The binder covers a surface of helix and loop on a c-type cytochrome from Sandarakinorhabdus, where hydrophobic side chains lie beside an exposed stretch of backbone. All structures and outcomes here are computed predictions, untested by experiment.

Target sequence: MTVQYSTVIAPRHGGIGKRGSTVTSAKNLVLALVAVLATPAAAADPKAAAKAAFVARCGMCHQATGDGLAGQFPKLSGRAAAIAQTPAGRRYLARVVLGGMAGPIEIDGVKLNGVMPGMASMSDAEIAEILSHVVTLGKPAKPAKPFKAEDITAARAEGGANMSSNKALRLQMVADGVVK

Starting minibinder, 93 residues: ERLILLAPLDDDSDESARRAIDEALENIERESGAVFTEAEEEELKELLRIAINAYRDSGDPNTIVPVVHMAAGYLYIFYIHRGKIYAKFSKIQ

Binder strand 2 runs along a target loop, with P66 and V68 making backbone hydrogen bonds to target V115. Strands 3 and 4 cover target M60. Each trial alters the template, meaning the best design so far, and substitutions always refer to the binder.

## Trial 1: E31→Q

E31, in helix 1, has no lasting contact with the target. The change is predicted to be neutral for binding. Glutamine finds no partner either, so this charge probably matters little to the interface. The template keeps E31.

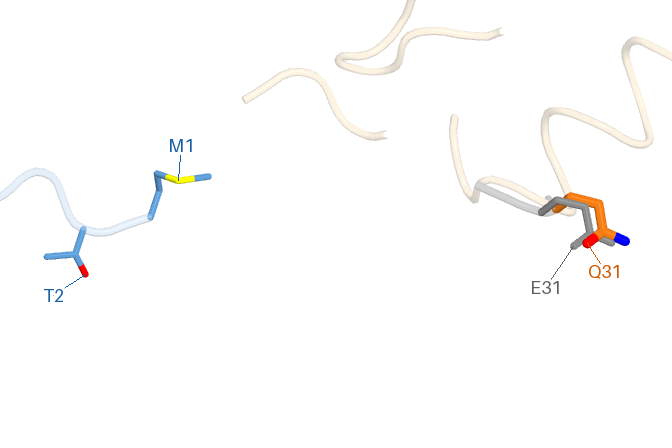
E31→Q near target M1 and T2, with the old side chain gray, the new one orange and target residues blue. In every panel, a dashed line is a polar contact in that particular model; the text counts only contacts that most of the models share.

## Trial 2: I4→L

I4, in strand 1, also lies outside the interface. The computed call on I4→L is neutral. Leucine rearranges the branching without engaging the target, and I4 stays.

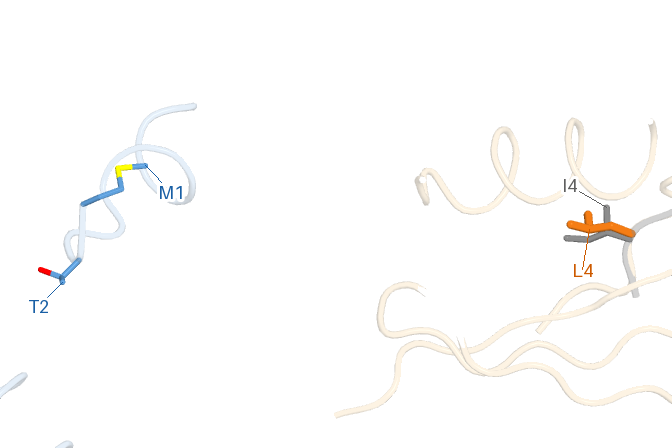
I4→L, with target M1 and T2.

## Trial 3: L75→V

L75, in strand 3, rests against target M60. The valine variant is predicted to bind far better and becomes the template. V75 still meets M60, and binder S90 now touches it too. A shorter, β-branched side chain suits a strand and may let the sheet settle more closely around the methionine.

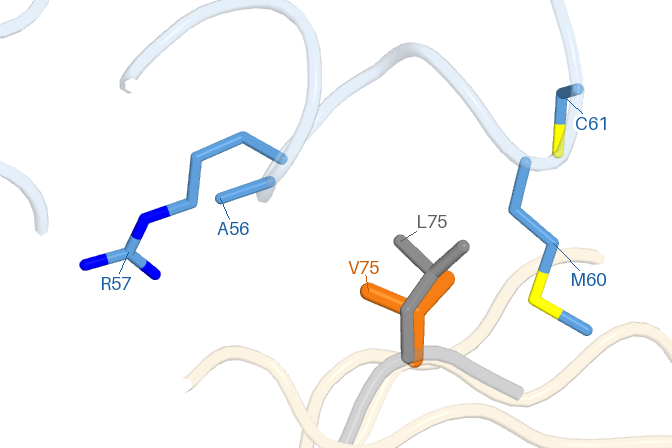
L75→V, with target A56, R57, M60 and C61.

## Trial 4: Y79→W

Y79, in strand 3, grazes target Q72 and F73. Following Y79→W, the target is expected to be bound about as well as by the template. W79 donates a hydrogen bond to Q72, while binder K88 leaves target M60. Gain and loss may cancel, and Y79 stays.

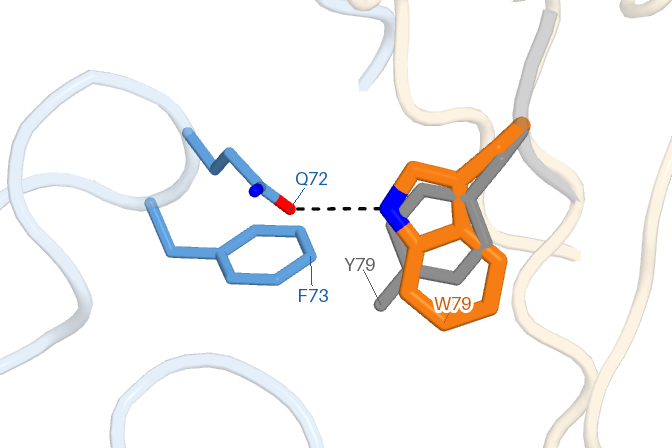
Y79→W, with target Q72 and F73.

## Trial 5: S90→R

S90, in strand 4, touches target M60. As modeled, S90→R appears to enhance binding, and it is carried forward. R90 keeps that contact and hydrogen-bonds to the backbone of target V55, while binder E1 also reaches M60. Arginine probably fits because its long aliphatic stem can lie along methionine while its polar tip reaches beyond.

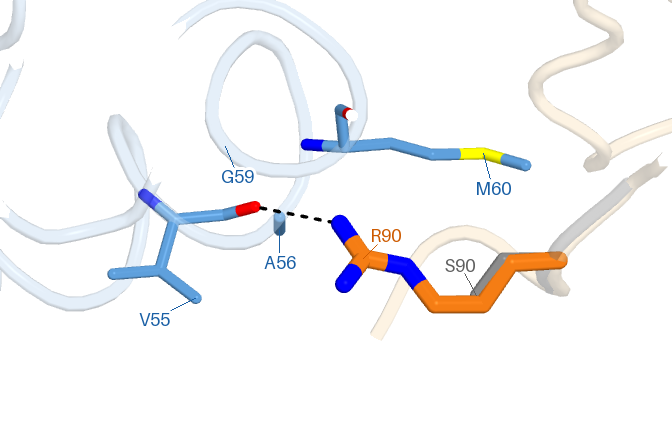
S90→R, with target V55, A56, G59 and M60.

## Trial 6: H81→R

H81, in strand 3, has no stable partner on the target. The change is computed to be neutral for binding. R81 has none either, and binder E1 leaves target M60, suggesting that this contact is dispensable. The template is unchanged.

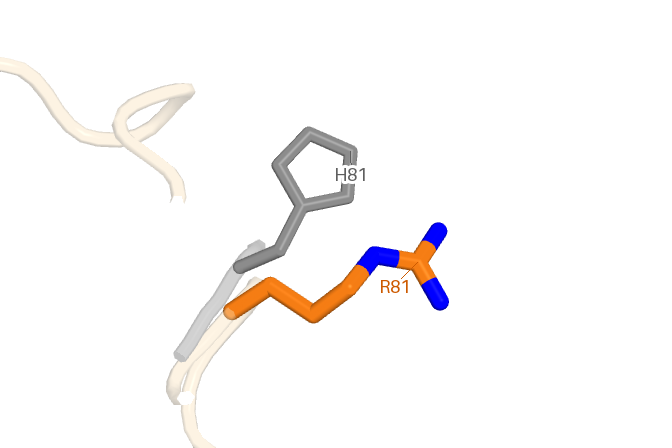
H81→R, with no target residue near enough to show.

## Trial 7: Y79→H

Y79 makes only glancing contact with target Q72 and F73. The predicted effect of Y79→H is neutral. In a shifted pose, H79 lies against target V3 and Y5 and hydrogen-bonds to Y5 and Q72. Binder R2 meets target Q4, Y5 and S6, while binder E1 loses target M60. Engaging the target's N-terminal segment seems to add little, and Y79 stays.

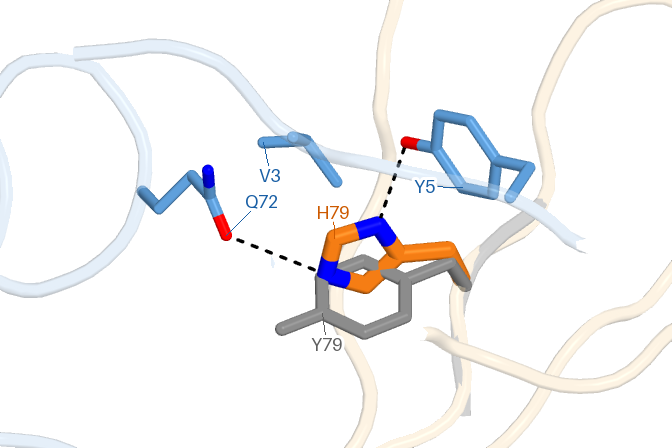
Y79→H, with target V3, Y5 and Q72 and the old binder superimposed on the new pose.

## Trial 8: A54→N

A54, in helix 2, hydrogen-bonds through its backbone to target N113. The asparagine variant is predicted to bind far better and becomes the template. Its side chain hydrogen-bonds to the backbone of target G103 and N113. The amide likely helps by bridging two stretches of loop, which a methyl group cannot do.

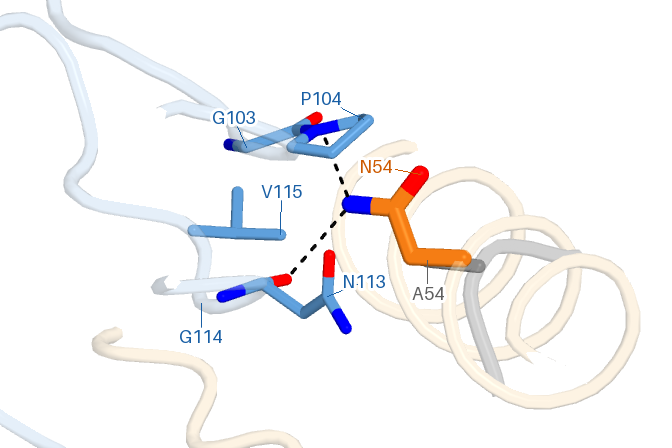
A54→N, with target G103, P104, N113, G114 and V115.

## Trial 9: N54→F

N54 links the backbone of target G103 and N113. Following N54→F, the target is expected to be bound worse than by the template. The ring spreads over target A102, G103, P104, N113 and V115, but the hydrogen bonds vanish. Binder L47, I50 and V65 also lose target P117, V115 and N113, respectively. This site seems to reward a polar match, and extra bulk may displace the neighbors. N54 stays.

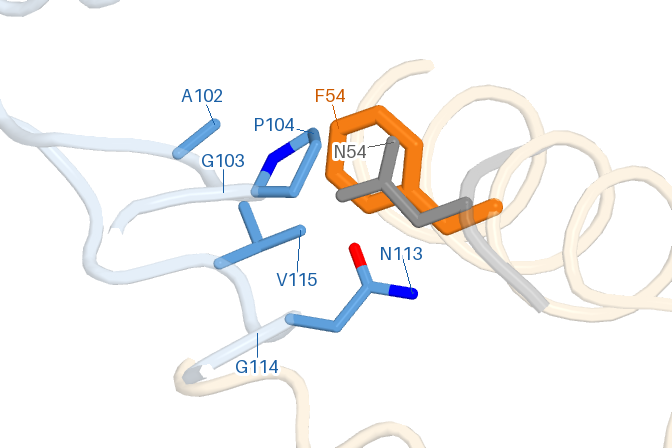
N54→F, with target A102 to P104 and N113 to V115.

## Trial 10: E46→R + A51→G

Both positions lie in helix 2, where E46 has no lasting target contact and A51 brushes target V115. In the model, the pair appears to enhance binding, and both enter the template. R46 just reaches target M163, G51 still brushes V115, and binder L47 loses target P117. These contacts do not explain the gain, and neither substitution can be credited alone.

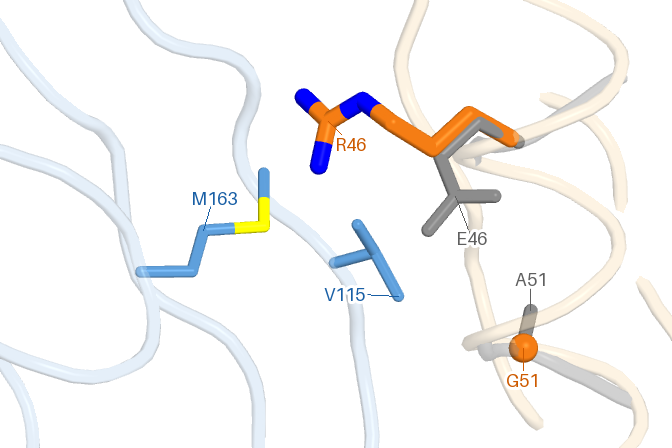
E46→R + A51→G, with target V115 and M163.

## Trial 11: K91→Y

K91, in strand 4, makes no persistent target contact. The change is predicted to be neutral for binding. Y91 makes none either, plausibly because strand side chains alternate and this one faces the opposite way from binder R90. K91 stays.

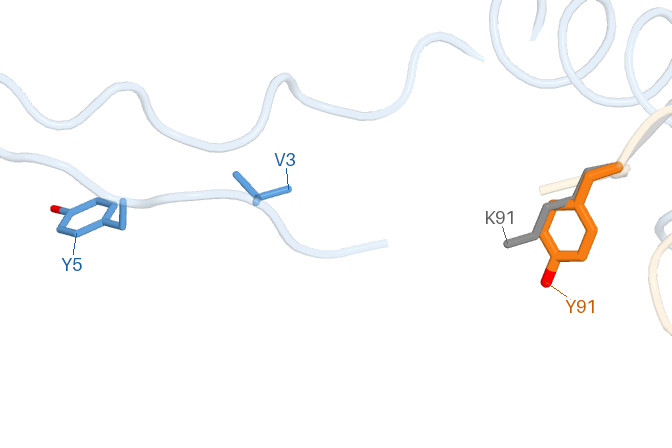
K91→Y, with target V3 and Y5.

## Trial 12: P66→Y

P66, in strand 2, nestles against target Q72, F73 and G114 and pairs with the V115 backbone. The computed call on P66→Y is unfavorable. Y66 keeps all these partners except G114 and adds a backbone hydrogen bond with target N113. Binder N54 switches from the backbone of N113 to its side chain, and binder I92 leaves target R57. Compact, rigid proline may seat the strand better, and it stays.

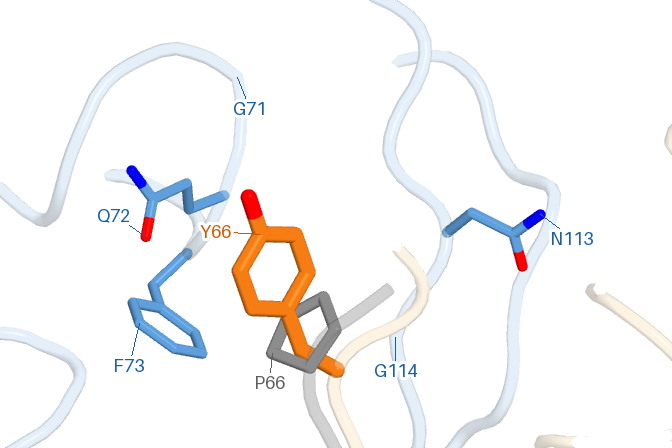
P66→Y, with target G71, Q72, F73, N113 and G114.

## Trial 13: I64→A + K88→L

Loop residue I64 leans on target Q72, and K88, in strand 4, on target M60. The double variant is predicted to bind no differently. A64 loses contact and L88 only skims M60. Binder V65 leaves target N113, but binder N54 engages it more fully, and binder Y79 hydrogen-bonds to Q72. These shifts may offset one another, and neither substitution is kept.

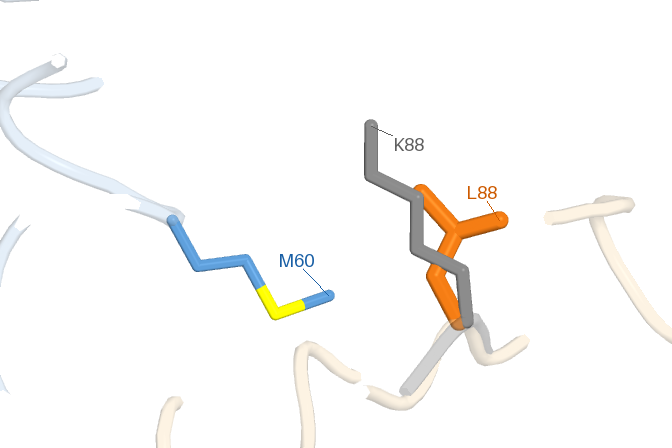
K88→L, with target M60.

## Trial 14: M70→V

M70, in strand 2, lies against target R57 and M119. Following M70→V, predicted binding is about the same as the template's. Valine only grazes target R57 and P117, suggesting that methionine's reach is not essential. The template retains M70.

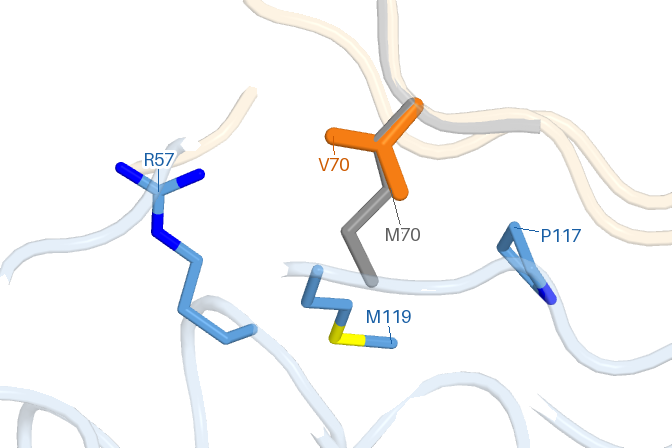
M70→V, with target R57, P117 and M119.

## Trial 15: Y79→W + F89→W

Y79 lightly touches target Q72 and F73, and F89, in strand 4, skims target M60. As modeled, the pair appears to leave binding unaffected. W79 again hydrogen-bonds to Q72 as binder K88 loses M60, and W89 remains marginal. The larger rings seem to offer no net benefit, and neither is adopted.

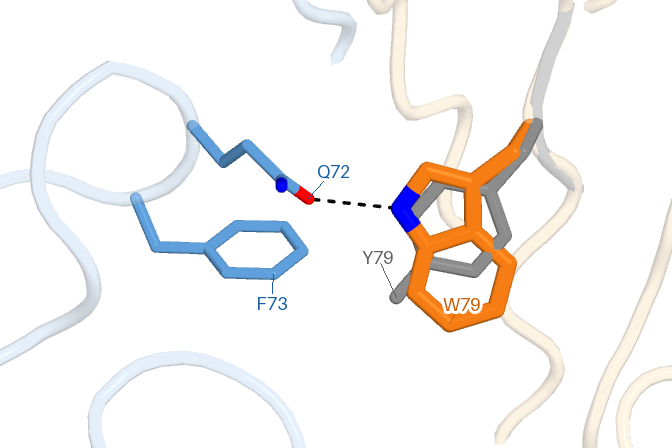
Y79→W, with target Q72 and F73.

## What the target wants

The best design is the template from trial 10. It carries E46→R + A51→G + A54→N + L75→V + S90→R and is predicted to bind far better than the start, with a confidently modeled interface.

Final sequence: ERLILLAPLDDDSDESARRAIDEALENIERESGAVFTEAEEEELKRLLRIGINNYRDSGDPNTIVPVVHMAAGYVYIFYIHRGKIYAKFRKIQ

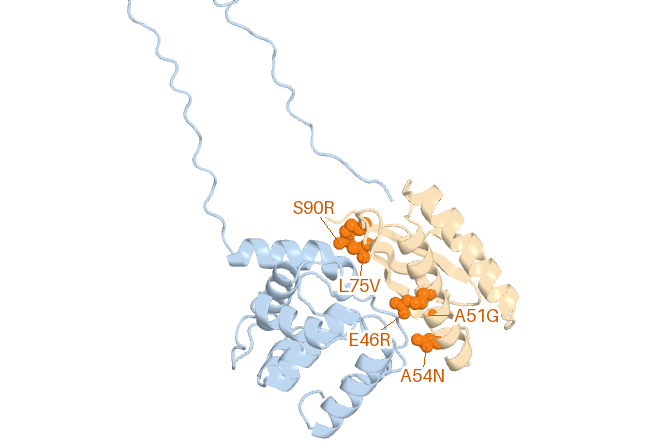
The final complex, with the target pale blue, the binder pale orange and side chains that differ from the start as orange spheres.

The predictions favor a binder strand paired with the backbone of target V115, with proline at 66 and valines at 65, 67 and 68. Beside it, hydrophobic binder L47 and I50 cover V115, and a small amide at 54 bonds to the backbone of target G103 and N113. Binder R46 and G51 are favored as a pair, for unclear reasons.

Around target M60, the predictions favor a compact valine at 75 and a long arginine at 90, alongside hydrophobic binder I77. They argue against phenylalanine at 54 and tyrosine at 66, where bulky rings seem to disturb neighboring contacts. They offer little reward for extra hydrogen bonds at 79 or for changes at 4, 31, 81 and 91, outside the interface.